# Refitting a Nanobody to a YCII-Related Protein, One Replacement at a Time

The target is a YCII-related domain-containing protein from leotiomyceta, a large group of fungi. The binder is a nanobody, a single antibody domain that usually grips its target with three loops, CDR1 to CDR3. Every structure here, and every gain, loss or tie, is a computational estimate, not a laboratory measurement.

Target sequence: MSLTRSTRQAYLQLARTLKYPSNLSKGRNVSAVDTPVKHEWIVILPDSEGALERRNKARPDHLKALIPRVAAGFWTFGGAVLEETEAPGEYLKVKGSVMLALAESKEQVLQALREDIFHTAGVWDWDKVQVLPFKTGIRKPL

Starting nanobody: QVQLQESGGGLVQAGGSLRLSCAASGNPVSRNSMGWYRQAPGKEREFVAAIFWDGVIVYADSVKGRFTISRDNAKNTVYLQMNSLKPEDTAVYYCASDLQAYWGQGTQVTVSS

In silico complex, binder last:
């Protein structure tokens, strides 16, 4: 059993003992619940031309809607891409977003993005979105 | 390293007010998203309020209009002014940085009816 499989199995056993298997589940109490495998995704979201004002207007609603997805473990990292490094006392000139997701499929990630006000308000340039399989190698707290 | 220390909790009667403080070290509150969460006994930790690095503020619906989050960049401190407190607000309140990346130890708020 690989180290990755063992670690994930331990986590899944702890988190999934209450989950219901999808088929043949009637009358079956299965402690080893068939939990869908989740993968890491890097999500790169350039803003549309001229989007900064729209981003600033939509950002409170965007952030409010992110909070439950962060709590659920769907978004595991997120940040704003800047035109230039920040300087003390200056407003940040944001040009996009980068996030990491933990999700079963690319389509689940894309659906979450379509539901986001940054998509529906035309902040993110949908033609340039990238959702790529990813494997975290280093993760340290700041 | 980021360290967060909450203070200002206590016992208060319903309808009263408290101000919580979160002193941060290691990272400027002006450059990080800061927030308050709470956990009542037997319940999951829930979001209360956040102030993001650009000054955007978000509140949980249950506290909007009663609680105010603010920050003092010179003191590297975030505040939660809690007015019109209800017994349902009884919980341990936690300061958090970067949407739950770093947590303080918590401060108890108890609202008696």
């Amino acid at each position: 059993m690989s180290l990755t499989r063992s670690t994930r199995q331990a986590y899944l056993q702890l988190a999934r003992t209450l989950k219901y298997p999808s088929n043949l589940s009637k009358g079956r109490n299965v402690s080893a619940v068939d939990t869908p495998v989740k993968h890491e995704w890097i999500v790169i979201l350039p803003d549309s031309e001229g989007a900064l004002e729209r981003r600033n207007k939509a950002r409170p609603d965007h952030l409010k809607a992110l909070i439950p997805r962060v709590a659920a473990g769907f978004w595991t990292f997120g940040g704003a891409v800047l035109e230039e490094t920040e300087a003390p006392g200056e407003y940040l000139k944001v040009k996009g977003s980068v996030m990491l997701a933990l999700a079963e499929s690319k389509e689940q990630v894309l659906q979450a993005l379509r539901e986001d006000i940054f998509h529906t308000a035309g902040v993110w340039d949908w033609d340039k979105v990238q959702v790529l399989p990813f494997k975290t190698g280093i993760r340290k707290p700041l | 390293q980021v360290q967060l220390q909450e203070s200002g909790g206590g016992l208060v009667q319903a309808g009263g007010s408290l101000r919580l403080s979160c002193a941060a070290s290691g990272n400027p509150v002006s450059r990080n998203s800061m927030g308050w969460y709470r956990q009542a006994p037997g319940k999951e930790r829930e979001f209360v309020a956040a102030i993001f690095w650009d000054g955007v503020i978000v509140y949980a619906d249950s506290v909007k209009g009663r609680f105010t989050i603010s920050r003092d960049n010179a003191k590297n401190t975030v505040y939660l002014q809690m007015n019109s407190l209800k017994p349902e607000d009884t919980a341990v309140y936690y300061c958090a940085s970067d949407l739950q990346a770093y947590w303080g130890q918590g401060t108890q708020v108890t609202v008696s009816s």

Residues are numbered sequentially along each chain.

The starting nanobody is modelled against a target helix carrying Arg59, Pro60, Leu63, Lys64 and Ile67, with Leu92 and Leu142 in nearby loops. The site is mostly greasy, with positive charges at Arg59 and Lys64. In CDR2, the binder's Phe52, Trp53, Val56 and Val58 cover this surface, and its Asp54 forms a salt bridge with target Arg59. Beside them, framework residue Phe47 meets Ile67 and Asp61 pairs with target Lys64. In CDR1, Arg31 pairs with target Glu86. In CDR3, Tyr102 reaches Leu142.

Each step below edits the current lead, and a replacement is carried forward only if the prediction improves.

## 1. Glutamine 100 to glutamic acid

Position 100 is in CDR3. The binder's glutamine makes only faint contact with target Val70 and Ala71.

With glutamic acid 100, the binder appears, by prediction, to bind the target much more tightly. This becomes the current lead.

The modelled pose shifts, and Glu100 now rests firmly against Val70 and Ala71. Elsewhere, Asp54 gains contact with Arg59, and Leu99 with Ile67. The new charge has no listed partner, so the resettled pose is the likelier reason.

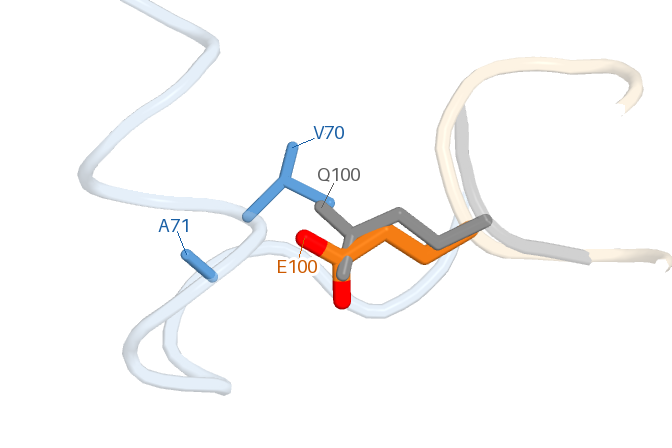
Glutamine 100 to glutamic acid near target Val70 and Ala71, with the old side chain gray, the new one orange, target residues blue, and the old binder laid onto the new pose. These views use one predicted model apiece and draw its polar contacts as dashes; the description keeps to bonds found in a majority of the models.

## 2. Valine 58 to tryptophan, with tyrosine 102 to serine

Val58, in CDR2, lies against target Lys64 and Ile67. Tyr102, in CDR3, touches Pro141 and hydrogen-bonds to the backbone of Leu142.

Should both replacements be made, recognition of the target is predicted to deteriorate badly. The current lead stays.

The model gives no trustworthy placement for either new side chain. Tryptophan is much bulkier than valine and serine much smaller than tyrosine, so either could upset the fit; the pair cannot be separated.

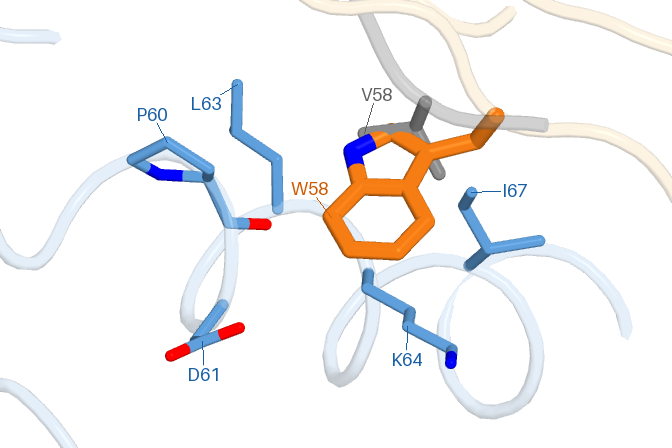
Valine 58 to tryptophan, with target Pro60, Asp61, Leu63, Lys64 and Ile67.

## 3. Phenylalanine 52 to tyrosine

Phe52, in CDR2, sits against target Leu63.

Note on tyrosine 52: predicted binding goes down, plainly though not drastically. The current lead stays.

Tyr52 keeps the Leu63 contact, but Asp54 loses its packing against Arg59 and Val58 its contact with Ile67. Tyrosine adds a polar hydroxyl to a greasy patch, which may be what disturbs the neighbors.

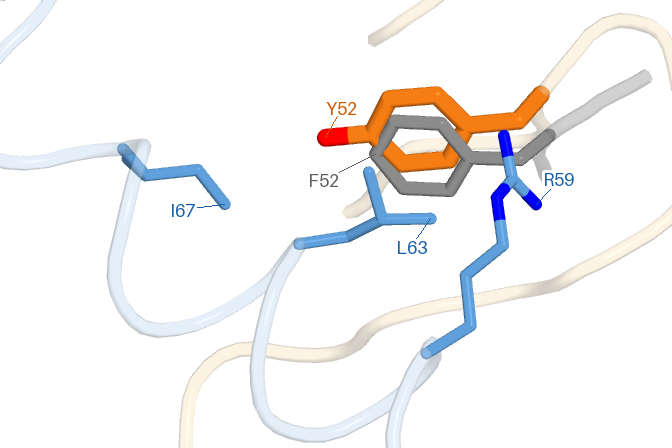
Phenylalanine 52 to tyrosine, with target Arg59, Leu63 and Ile67.

## 4. Tyrosine 59 to alanine, with tyrosine 102 to lysine

Tyr59, at the end of CDR2, only brushes target Lys64. Tyr102 still touches Pro141 and bonds to the Leu142 backbone.

Under this double variant, interaction with the target is predicted to be favored, by a plain margin. Both replacements join the current lead.

Ala59 still only grazes Lys64, while Lys102 has no lasting target contact. The salt bridge between the binder's Arg31 and target Glu86 disappears too. The listed contacts therefore don't explain the gain, nor show which replacement matters.

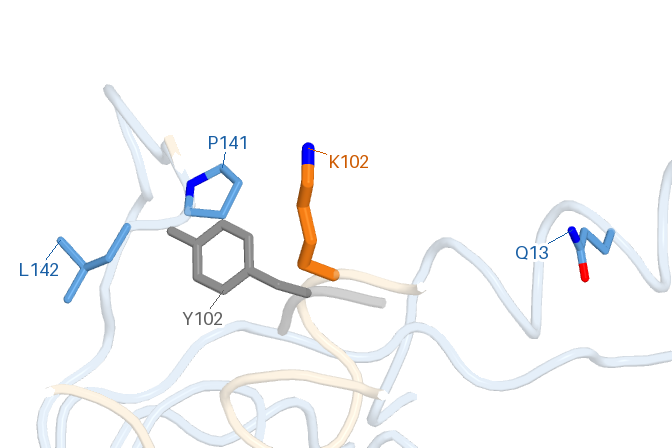
Tyrosine 102 to lysine, with target Gln13, Pro141 and Leu142.

## 5. Leucine 99 to phenylalanine

Leu99, in CDR3, nestles against target Ile67 and Val70.

Should the binder carry phenylalanine 99, its affinity for the target is predicted to fall sharply. The current lead stays.

Phe99 holds both contacts and adds Leu66. Meanwhile Asp54 loses its packing against Arg59, and Val58 its contact with Leu63. The larger ring probably gains its extra neighbor at the expense of the fit around CDR2.

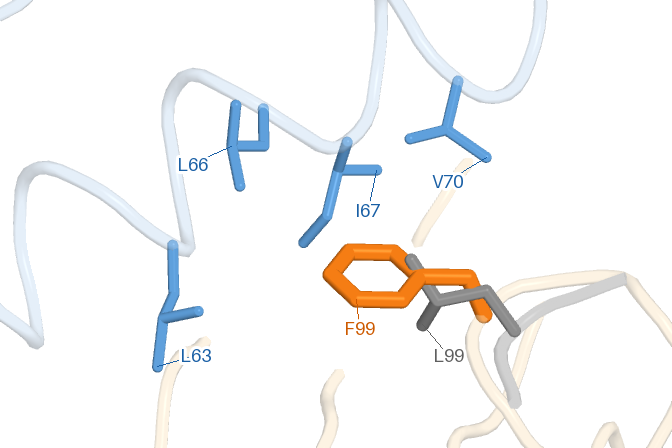
Leucine 99 to phenylalanine, with target Leu63, Leu66, Ile67 and Val70.

## 6. Asparagine 32 to glutamic acid, with leucine 99 to valine

Asn32, in CDR1, makes slight contact with target Leu142. Leu99 covers Ile67 and Val70.

With these two replacements, the binder appears, by prediction, to bind the target much less tightly. The current lead stays.

The pose moves, and neither new residue keeps a steady target contact. Valine is shorter than leucine and may not fill the same space, but the charge added at position 32 could also contribute.

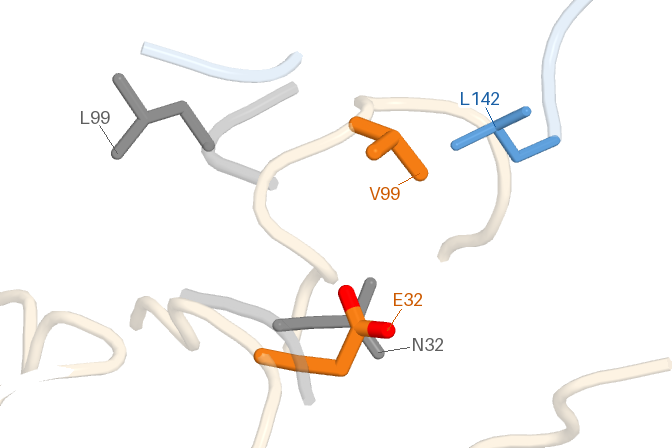
Asparagine 32 to glutamic acid and leucine 99 to valine near target Leu142, with the old binder laid onto the new pose.

## 7. Aspartic acid 54 to glutamic acid, with leucine 99 to phenylalanine

Asp54, in CDR2, both packs against target Arg59 and forms a salt bridge with it. Leu99 again covers Ile67 and Val70.

Should this pair be made, recognition of the target is predicted to deteriorate severely. The current lead stays.

Glu54 keeps the salt bridge but not the packing. The pose shifts, Phe99 retains only Val70, and Trp53 loses Arg59. Phenylalanine 99 also failed to help alone, so its bulk is a plausible factor; the effect of glutamic acid 54 remains unclear.

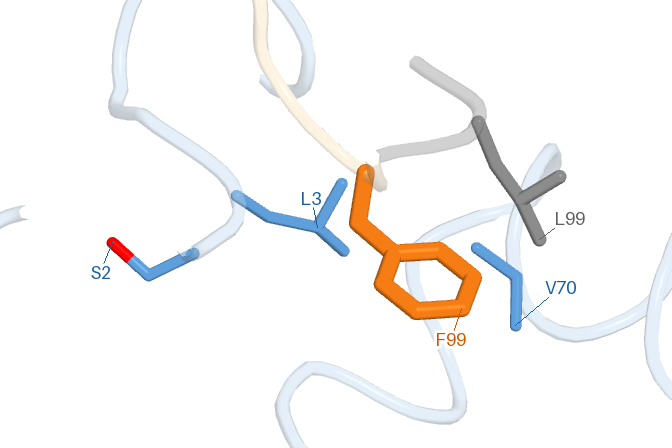
Leucine 99 to phenylalanine near target Ser2, Leu3 and Val70, with the old binder laid onto the new pose.

## 8. Glutamic acid 100 to phenylalanine

Glu100, carried since the first step, rests against target Val70 and Ala71.

Note on phenylalanine 100: predicted binding goes down, by a large margin. The current lead stays.

Phe100 still meets Val70 and Ala71, but the pose shifts, and both Trp53 and Asp54 lose their packing against Arg59. A bulky ring probably forces a different fit, so contact with the greasy pair is not enough by itself.

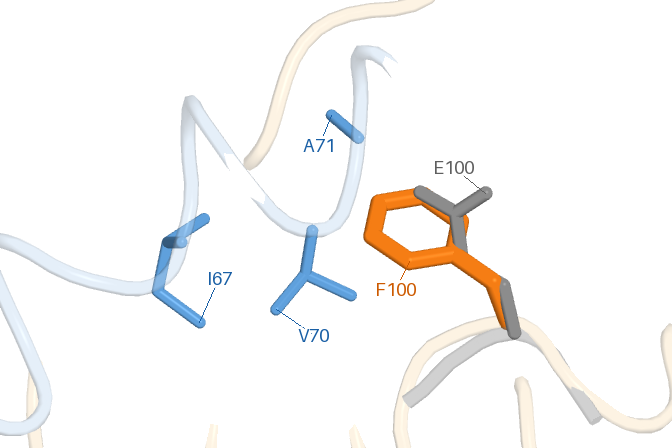
Glutamic acid 100 to phenylalanine, with target Ile67, Val70 and Ala71.

## 9. Tryptophan 53 to methionine, with valine 58 to aspartic acid

Trp53, in CDR2, covers target Arg59 and Leu92. Val58 lies against Leu63, Lys64 and Ile67.

Under this double variant, interaction with the target is predicted to be strongly disfavored. The current lead stays.

No dependable pose emerges. Aspartic acid puts a charge where valine met two greasy residues, a likely problem even with Lys64 nearby. Losing the tryptophan ring may matter as well.

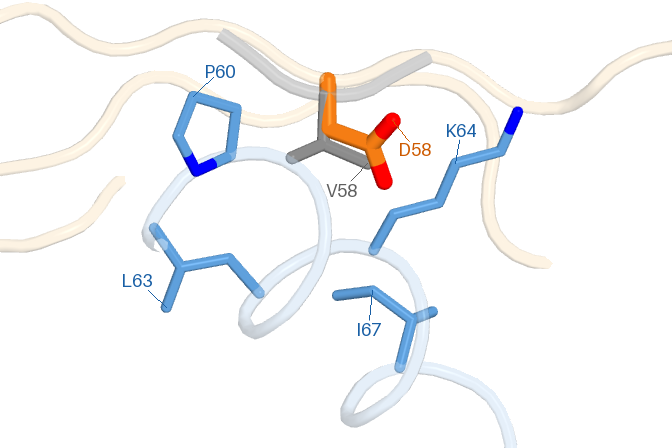
Valine 58 to aspartic acid near target Pro60, Leu63, Lys64 and Ile67, with the variant laid onto the earlier design's pose.

## 10. Aspartic acid 98 to methionine

Asp98, in CDR3, has no steady contact with the target.

Should the binder carry methionine 98, its affinity for the target is predicted to fall steeply. The current lead stays.

Met98 makes no lasting contact either, yet the pose shifts: neighboring Leu99 leaves Ile67 and Val70 for Leu142. Swapping a charged side chain for a greasy one may alter how the loop settles, an indirect effect.

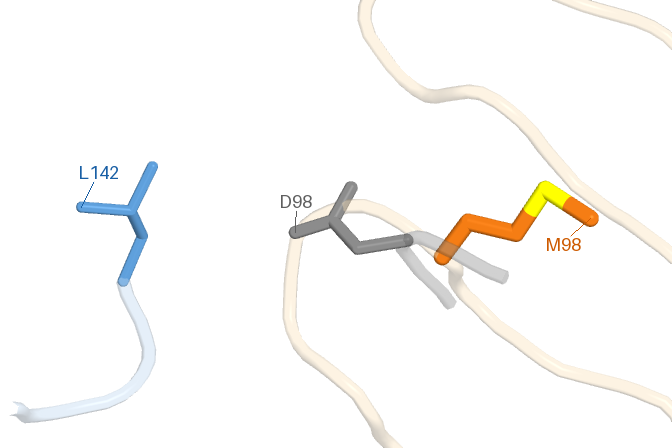
Aspartic acid 98 to methionine, with target Leu142.

## 11. Tryptophan 53 to glutamic acid, with aspartic acid 54 to tryptophan

Trp53 covers target Arg59 and Leu92, while Asp54 packs against Arg59 and pairs with its charge.

With both replacements, the binder appears, by prediction, to bind the target far less tightly. The current lead stays.

The model cannot place the pair reliably. A charged residue now occupies the position that faced greasy Leu92, which may be part of the trouble, but the two changes cannot be judged apart.

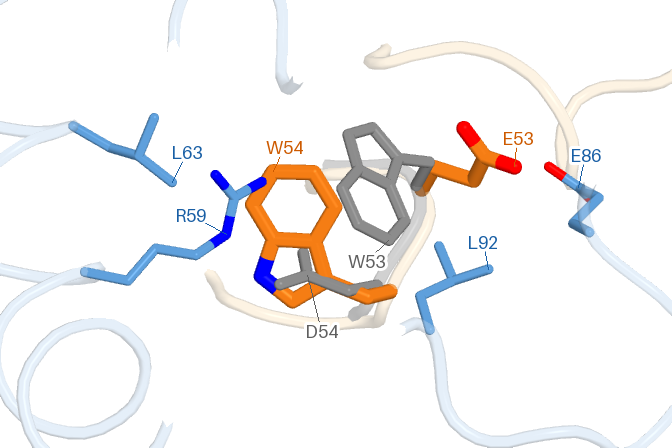
Tryptophan 53 to glutamic acid and aspartic acid 54 to tryptophan near target Arg59, Leu63, Glu86 and Leu92, with the variant laid onto the earlier design's pose.

## 12. Leucine 99 to aspartic acid

Leu99 is still lodged against target Ile67 and Val70.

Should aspartic acid 99 be introduced, recognition of the target is predicted to deteriorate greatly. The current lead stays.

The model finds no dependable placement. The likely reason is simple: a negative charge is a poor match for two greasy side chains.

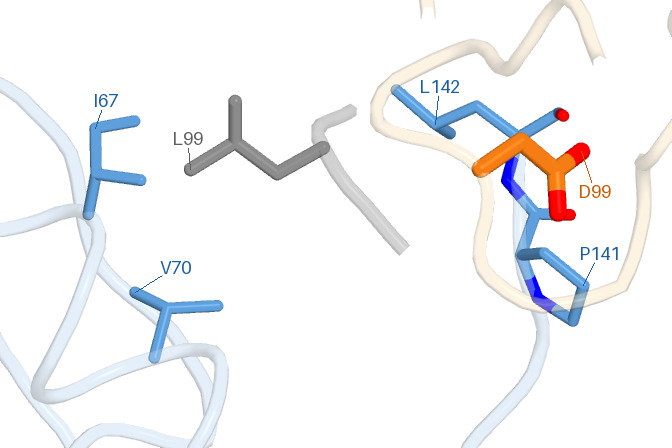
Leucine 99 to aspartic acid near target Ile67, Val70, Pro141 and Leu142, with the variant laid onto the earlier design's pose.

## 13. Leucine 99 to glycine

The same leucine, with the same two contacts, is now exchanged for a residue with no side chain beyond hydrogen.

Note on glycine 99: predicted binding goes down, again by a wide margin. The current lead stays.

The pose shifts and Gly99 has no steady target contact. Glycine probably leaves the space beside Ile67 and Val70 unfilled.

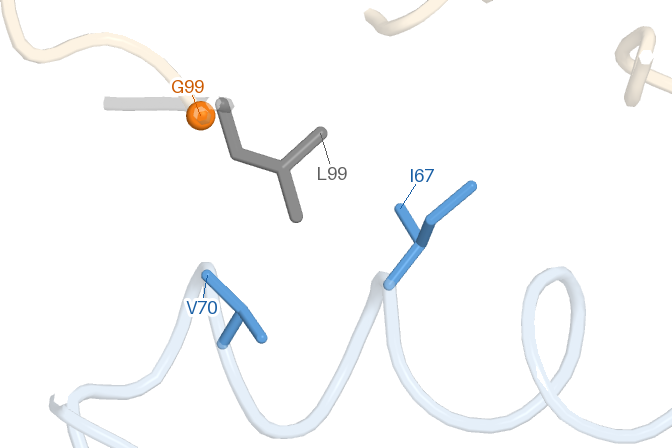
Leucine 99 to glycine, with target Ile67 and Val70.

## 14. Valine 56 to threonine, with lysine 102 to tyrosine

Val56, in CDR2, lies against target Pro60 and Leu63. Lys102 has no steady contact.

Under this double variant, interaction with the target is predicted to be heavily disfavored. The current lead stays.

Thr56 keeps both contacts, and Tyr102 only skims Pro141. Trp53 even gains Ala80, and the binder's Lys64 no longer crowds the target's like-charged Lys64. The contacts don't account for so large a loss, and the two replacements remain entangled.

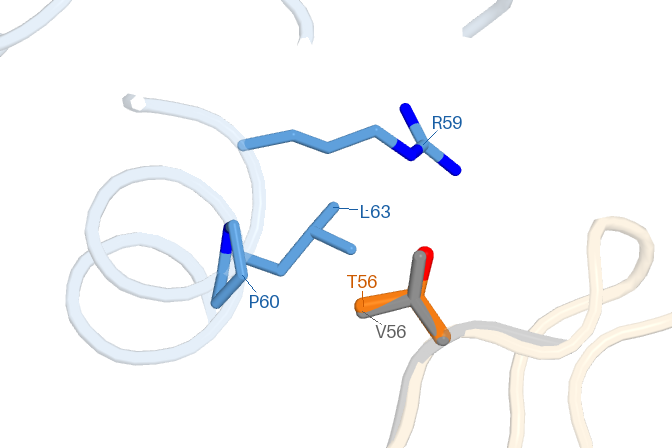
Valine 56 to threonine near target Arg59, Pro60 and Leu63, with the old binder laid onto the new pose.

## 15. Aspartic acid 54 to glycine

Asp54 packs against target Arg59 and holds it in a salt bridge.

Should the binder carry glycine 54, its affinity for the target is predicted to rise, by a plain margin. This replacement joins the current lead.

Gly54 just grazes Arg59, and the salt bridge is gone. In exchange, the backbone of Trp53 hydrogen-bonds to Arg59, and Trp53 gains contact with Val94. Small, flexible glycine may let its neighbor settle better.

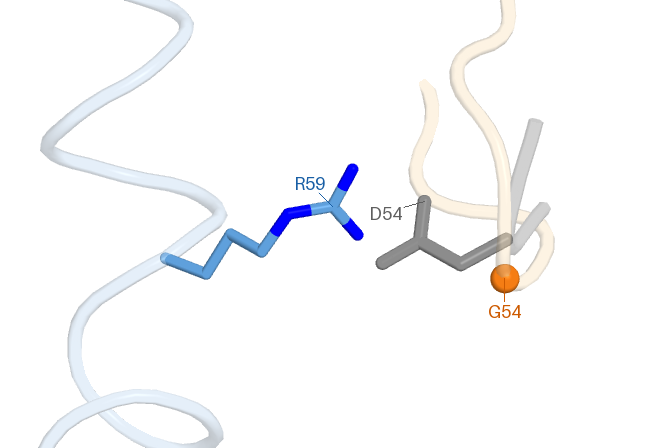
Aspartic acid 54 to glycine, with target Arg59.

## The design that leads overall

The last lead is the overall best, predicted to bind far better than the start. It carries glycine 54, alanine 59, glutamic acid 100 and lysine 102.

Final nanobody: QVQLQESGGGLVQAGGSLRLSCAASGNPVSRNSMGWYRQAPGKEREFVAAIFWGGVIVAADSVKGRFTISRDNAKNTVYLQMNSLKPEDTAVYYCASDLEAKWGQGTQVTVSS

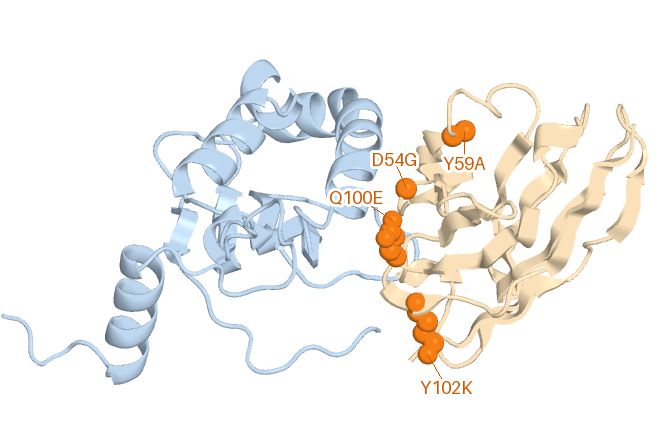
The whole final complex, with the target pale blue, the binder pale orange, and the side chains that differ from the start shown as orange spheres.

## What this target wants from a binder

The predictions favor a snug, greasy interface centered on the target's Leu63, Ile67 and Val70.

Position 99 gives the clearest lesson. Leucine fits against Ile67 and Val70; phenylalanine, aspartic acid and glycine each do much worse alone. Valine also fares badly, though only alongside a change at position 32. Avoid extra bulk, charge or an empty space here.

At position 100, glutamic acid is favored over both glutamine and phenylalanine. Touching Val70 and Ala71 is not sufficient, since phenylalanine does that too. Position 98 favors aspartic acid over methionine despite making no direct contact, so loop residues away from the target still deserve care.

In CDR2, phenylalanine is preferred to tyrosine at position 52, against Leu63. Tryptophan 53, valine 56 and valine 58 supply broad greasy cover, and every variant that changes them does much worse. Those variants all carry a second replacement, so keeping these residues is sensible but not proven for each one.

Charge helps selectively. The binder's Asp61 pairs with target Lys64 in the final model, though no step tests it. At position 54, small glycine is favored over aspartic acid even though a salt bridge to Arg59 is lost. A salt bridge is not automatically worth keeping if its neighbors can fit better without it.

Positions 59 and 102 stay open. Alanine and lysine arrive there together, and the contacts don't reveal which one helps.